The target is a type II toxin-antitoxin system VapC family toxin from Gemmatimonadota: MRLLLDTPVALWWDEGAPLAQPAVDAIVGADQVFVSAVSAWELEAKAAAGRVRSKRTLADVIRDGGFEELPLTVAHCRQLASLPRQHRDPFDRLLIAQAMAEDLMLVTRNAVLSAYRVRTVWA

The starting binder is a nanobody, numbered sequentially along its chain: QVQLVQSGGGLVQAGGSLRLSCAASVRIFRFPVMGWYRQAPGKQRELVADISYNGSTNYADSGKGRFTISRDNAKNTVYLQMNRLKPEDTAVYYCHAKGPGRSGRSAWGQGTQVTVSS

All structures and effects on binding here are computed rather than measured, and reflect how a prediction model judges the interface.

What does R102L+G104Y do in the binder's CDR3 loop? It is predicted to destabilize the complex. A positive charge and a flexible glycine give way to hydrophobic bulk, but neither this design nor its parent, the starting nanobody, has a reliable pose from which to read a cause.

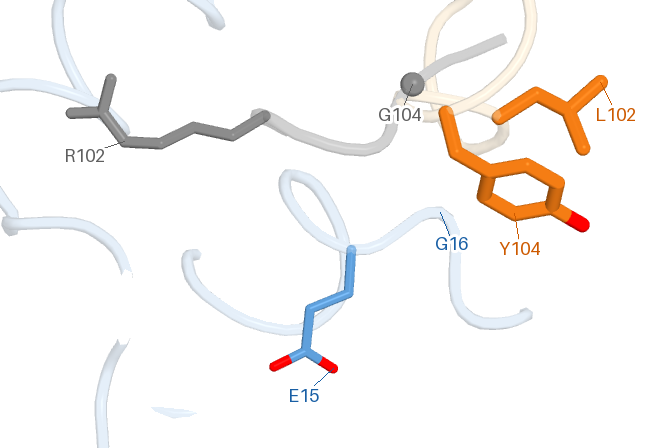
R102L+G104Y is shown near target Glu15 and Gly16, with the parent laid onto the new pose, old side chains gray, new ones orange and target residues blue. Throughout, dashed lines are the polar contacts of just the one model drawn; the text follows the consensus of the predictions, so the two can differ.

How does a polar pair, Y53D+R102N, compare with the same parent? It is predicted to bind more weakly. CDR2 gains an acid and CDR3 loses a base, though with both poses uncertain, no contact accounts for the result.

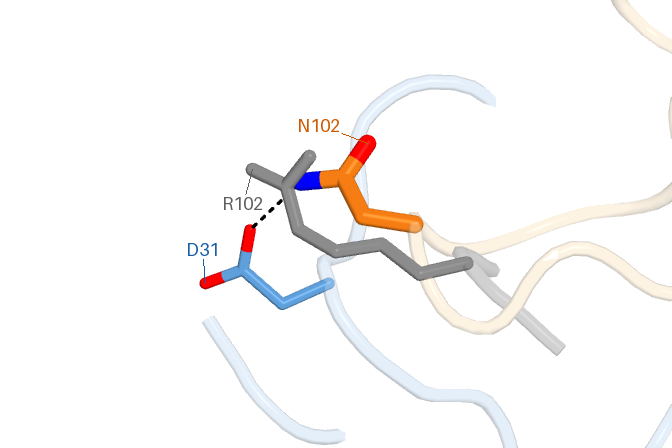
R102N is shown beside target Asp31.

What about R102S+G104Y? This too is predicted to be deleterious, again without a dependable pose. Neither leucine nor the small, polar serine at binder position 102 helps alongside Tyr104, and the starting sequence remains the parent.

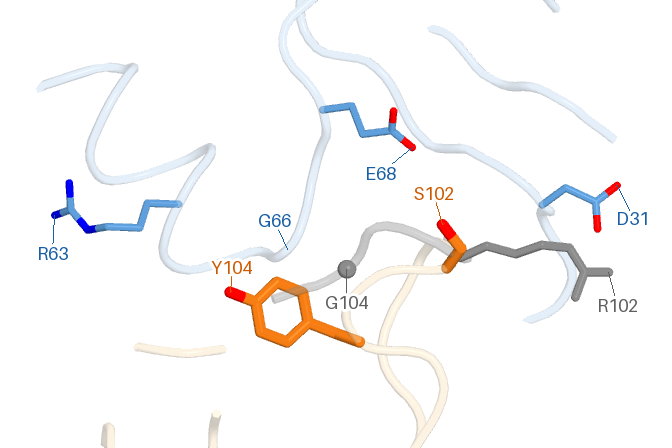
R102S+G104Y appears with target Asp31, Arg63, Gly66 and Glu68.

What follows from F29D+G99Q+G101A? The design is predicted to stabilize the complex and becomes the parent. A credible pose emerges, in which binder Gln99 hydrogen-bonds to the backbone of target Asp64, while binder Ala101 brushes a patch including target Ile27, Val28 and Ala30. In CDR1, Asp29 makes no consistent contact. Replacing glycines may limit the flexibility of CDR3, although no substitution can be credited alone.

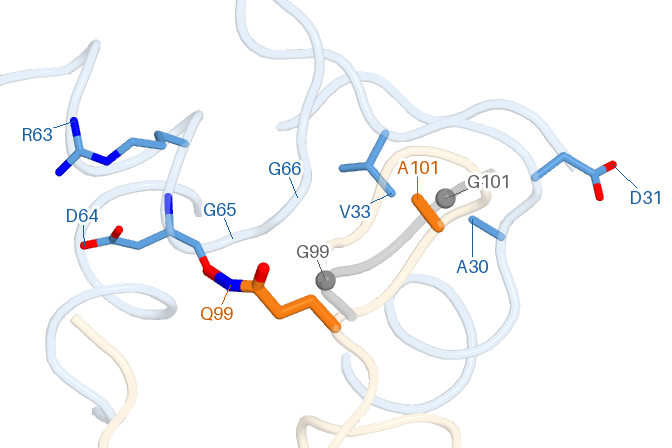
G99Q+G101A is shown with target Ala30, Asp31, Val33 and Arg63 through Gly66.

How does this parent respond to Y53R+S103Y? Binding is predicted to be much weaker. In the parent, binder Tyr53 rests on target Val28, and binder Ser103 hydrogen-bonds to the backbone of target Gly66. Arginine may suit the valine less well than a ring does, and tyrosine may crowd the serine's site, but the new pose is too uncertain to tell.

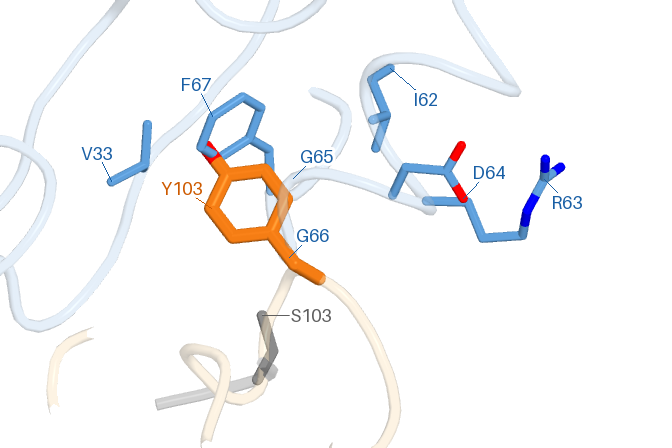
S103Y is laid onto the parent's pose near target Val33 and Ile62 through Phe67.

What happens with R30S+A101E+G104P? It is predicted to be strongly deleterious, and the binder no longer docks convincingly. Its Arg30 ordinarily lies against target Trp13 and hydrogen-bonds to the backbone of target Ala17, a reach serine lacks. In CDR3, glutamate brings charge to a partly hydrophobic patch and proline restricts the backbone, so either could also contribute.

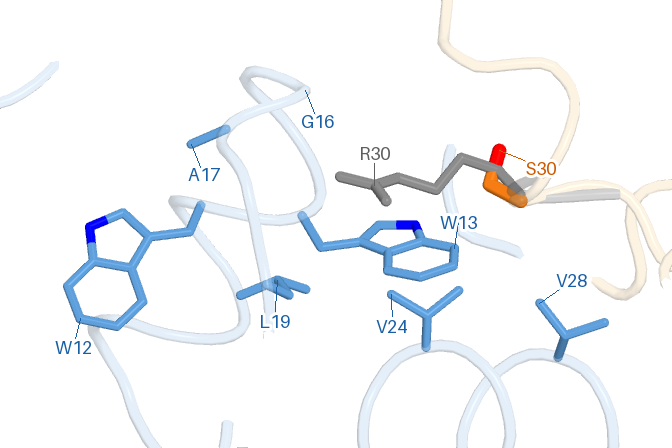
R30S is laid onto the parent's pose beside target Trp12, Trp13, Gly16 and Ala17.

And Y53R+Q99G, which returns binder position 99 to glycine? The pair is predicted to destabilize the complex, leaving its pose unresolved. It removes both the ring on target Val28 and the amide that bonds to target Asp64, and either loss could matter.

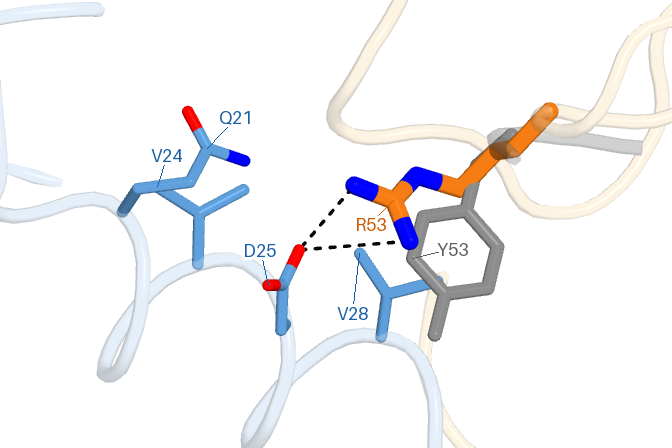
Y53R is shown with target Gln21, Val24, Asp25 and Val28.

What if the chemical classes are kept, as in Y53W+R105K? This design is predicted to bind more weakly and cannot be placed reliably. Binder Arg105 has no lasting target contact in the parent, so suspicion falls tentatively on tryptophan, whose larger ring may fit poorly against target Val28.

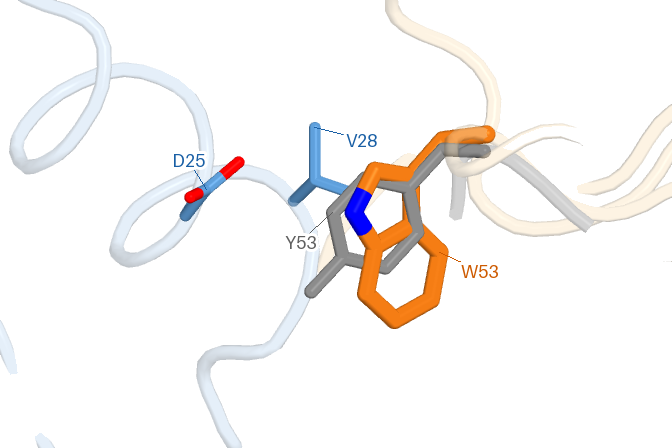
Y53W appears beside target Asp25 and Val28.

Where does V33A+R102K lead? It is predicted to be beneficial, and both substitutions are carried forward. Binder Arg102 lies against target Asp31 and shares a backbone hydrogen bond with it. Its replacement, Lys102, keeps the packing, adds a salt bridge to that aspartate and bonds instead to the backbone of target Ala30. Binder Pro100 also gains contact with target Trp13. Lysine plausibly positions its charge better, though binder position 33, with no steady contact before or after, could act indirectly.

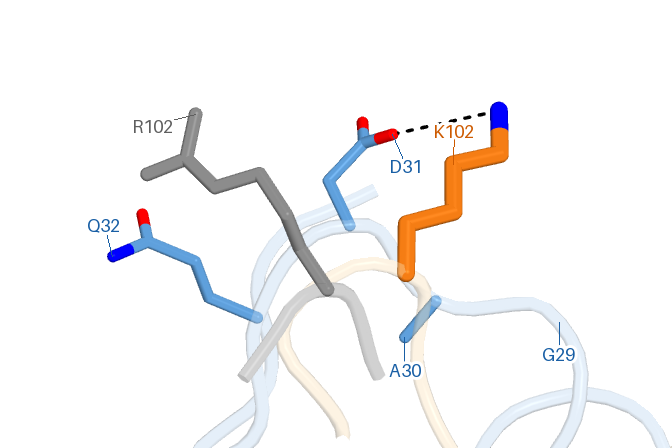
R102K is shown with target Gly29, Ala30, Asp31 and Gln32.

What should we expect of R27I+R30L+S103N? It is predicted to destabilize the complex greatly, and no clear pose remains. In the parent, binder Arg27 lies along target Glu15 and Gly16, while binder Arg30 hydrogen-bonds to the target backbone at Trp13 and Ala17. Aliphatic side chains offer neither charge nor hydrogen-bond donors. Asparagine may also disturb the bond from binder Ser103 to target Glu68.

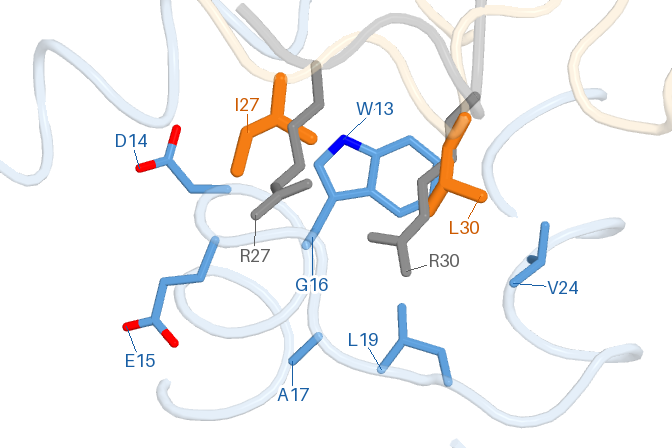
R27I+R30L is shown near target Trp13 through Ala17.

How do the aromatic substitutions R27Y+P100Y fare? Much weaker binding is predicted, with no trustworthy placement. Binder Pro100 both touches target Trp13 and constrains CDR3, so tyrosine may alter fit and loop shape together. The binder also loses a positive charge beside target Glu15.

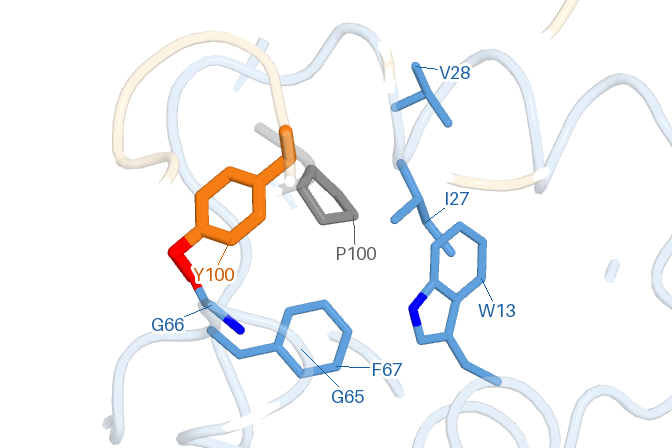
P100Y appears among target Trp13, Ile27, Val28 and Gly65 through Phe67.

What comes of R30V+Y53K+A101M? The combination is predicted to be highly deleterious. Valine cannot reproduce the side-chain hydrogen bonds of binder Arg30, and lysine replaces a tyrosine that covers target Val24 and Val28 and bonds to target Asp25. Methionine adds bulk where binder Ala101 pairs with the backbone of target Val28. Without a settled pose, all remain possible causes.

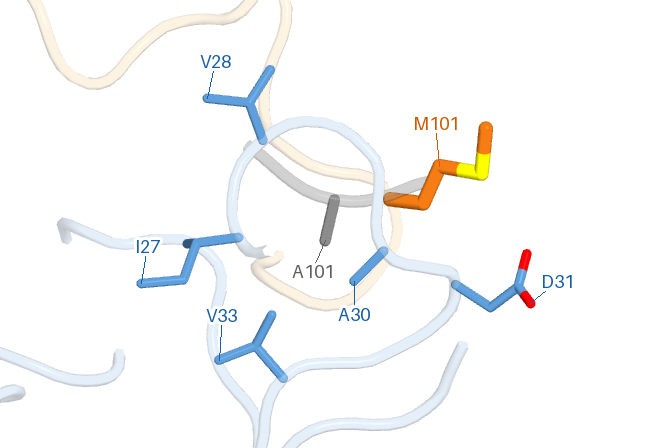
A101M is laid onto the parent's pose near target Ile27, Val28, Ala30, Asp31 and Val33.

What is the effect of R27T+S103K? It is predicted to destabilize the complex. Binder Thr27 only grazes target Asp14, whereas arginine extends along Glu15 and Gly16. Binder Lys103 leans on target Gln32 but gives up serine's hydrogen bonds to target Asp31 and Glu68. A new contact between binder Pro100 and target Gly65 apparently does not compensate.

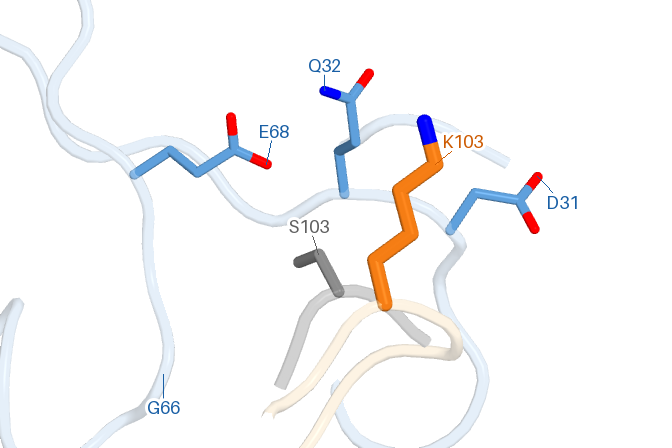
S103K is shown with target Asp31, Gln32, Gly66 and Glu68.

How about R30K+P32S+G104P? This design is predicted to bind far more weakly, and its pose is undefined. Lysine retains the charge of binder Arg30 but lacks its flat guanidinium group, which suits aromatic rings and backbone carbonyls. The cause could equally lie in replacing binder Pro32, which sits against target Val28, or in stiffening binder position 104 near target Gly66.

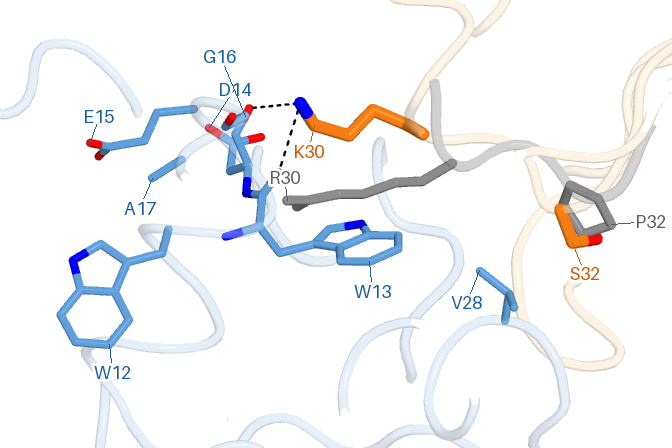
R30K+P32S appears with target Trp12 through Ala17 and Val28.

What does P32A+R105E bring? It is predicted to stabilize the complex greatly, making this design the parent. Binder Ala32 touches target Val28 more lightly than proline does, and binder Glu105, like the arginine before it, has no steady partner. The gains lie elsewhere: binder Arg30 now bonds to the backbone of target Trp12, and binder Pro100 settles against target Val28 and Gly65. Alanine may let the loops seat more closely, but the charge reversal could contribute too.

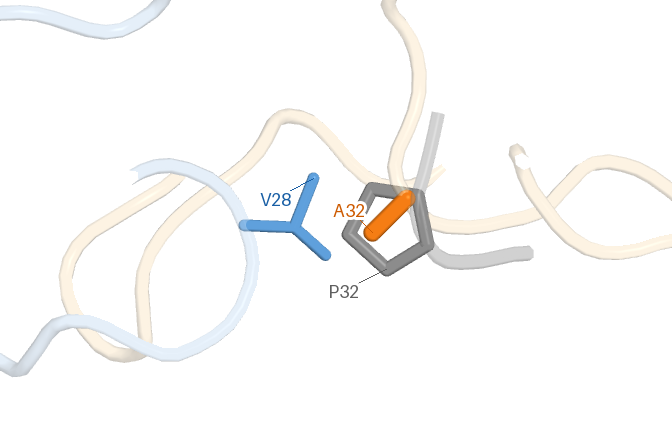
P32A is shown beside target Val28.

What happens when CDR3 takes larger side chains in A101L+G104R? The predicted effect is strongly deleterious. Binder Leu101 reaches target Ala30, Val33, Gly66 and Phe67 but loses alanine's backbone bond to target Val28, while binder Arg104 merely skims target Asp64 and Gly66. The pose shifts, separating binder Val26 from target Asp64 and breaking the bonds from binder Arg27 and Arg30 to target Glu15 and Trp12, respectively. Extra local packing seems to come at the expense of CDR1.

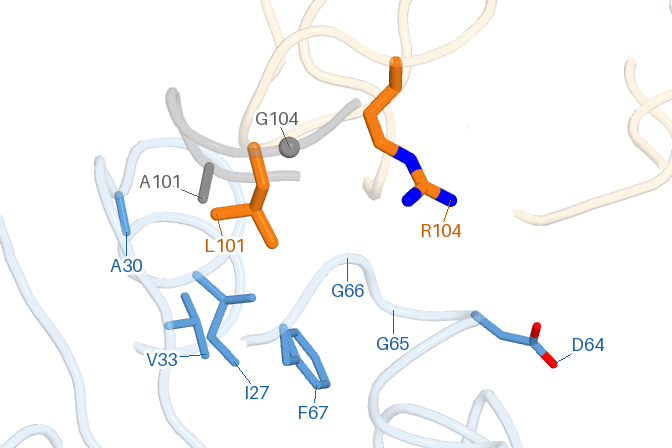
A101L+G104R is shown with target Ile27, Ala30, Val33 and Asp64 through Phe67.

How do the charges of Y53R+P100K+S103D play out? They are predicted to destabilize the complex severely, leaving no convincing pose. Binder Pro100 nestles among target Trp13, Ile27, Val28 and Gly65, a largely nonpolar site where lysine is probably costly. Binder Asp103 may repel target Glu68, and the ring at binder position 53 is lost again.

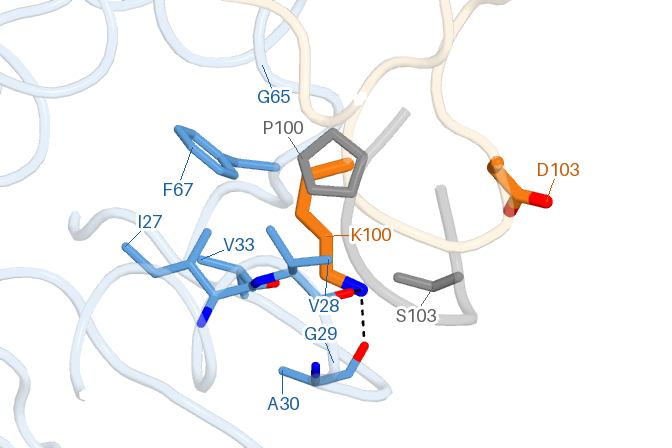
P100K+S103D appears near target Ile27 through Ala30, Val33, Gly65 and Phe67.

And what of R27H+Y53V? It is predicted to bind much more weakly. Binder His27 preserves arginine's contacts with target Glu15 and Gly16, whereas binder Val53 keeps target Val28 but loses Val24 and Asp25. Binder Ala101 also loses its packing on target Ala30, and binder Ser103 its bonds to target Asp31. This points toward the missing tyrosine, although that substitution is not tested alone.

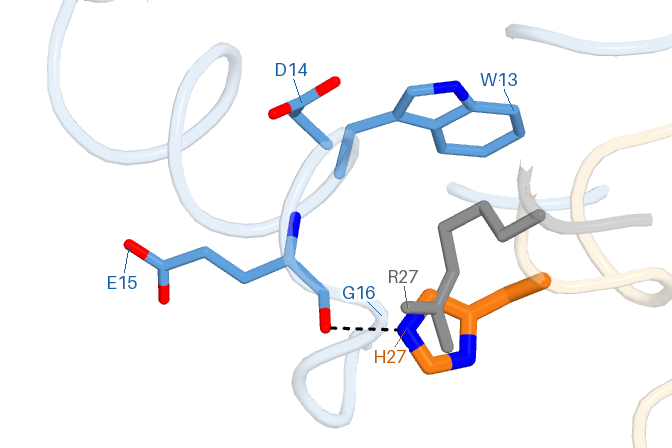
R27H is shown with target Trp13, Asp14, Glu15 and Gly16.

The best design overall carries F29D+P32A+V33A+G99Q+G101A+R102K+R105E. It has a confidently modelled interface and is predicted to bind far more tightly than the starting nanobody.

Its sequence is: QVQLVQSGGGLVQAGGSLRLSCAASVRIDRFAAMGWYRQAPGKQRELVADISYNGSTNYADSGKGRFTISRDNAKNTVYLQMNRLKPEDTAVYYCHAKQPAKSGESAWGQGTQVTVSS

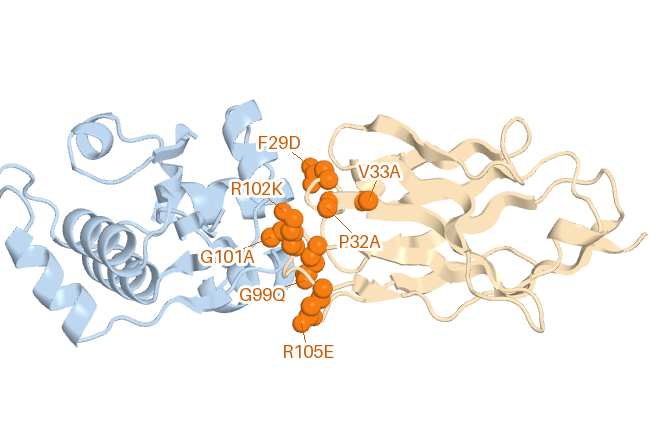
The whole final complex shows the target in pale blue, the binder in pale orange and the side chains that differ from the start as orange spheres.

What, then, does this target want from a binder? The predictions favor a CDR3 that follows the target's exposed backbone. Binder Gln99 bonds to target Arg63 and Asp64, a compact Pro100 fills the nonpolar site by target Trp13 and Val28, and binder residues 101 to 103 pair with the backbone of target Val28, Ala30 and Asp31. That stretch does best with a small alanine at 101, a lysine at 102 for target Asp31 and a serine at 103 for target Glu68.

In the other loops, the predictions favor binder Val26 against target Asp64, Arg27 along target Glu15 and Gly16, and Arg30 lying on target Trp13 while bonding to the nearby backbone. Binder Tyr53 supplies both a ring for target Val24 and Val28 and a hydrogen bond to target Asp25. Binder Ala32 and Glu105 are favored together despite little direct contact.

Designs that replace binder Arg27, Arg30 or Tyr53, put bulk or charge at positions 100, 101 or 103, or give up Gly104 are all predicted to bind more weakly. Since those substitutions come in combinations, they are patterns to avoid, with the share of each still uncertain.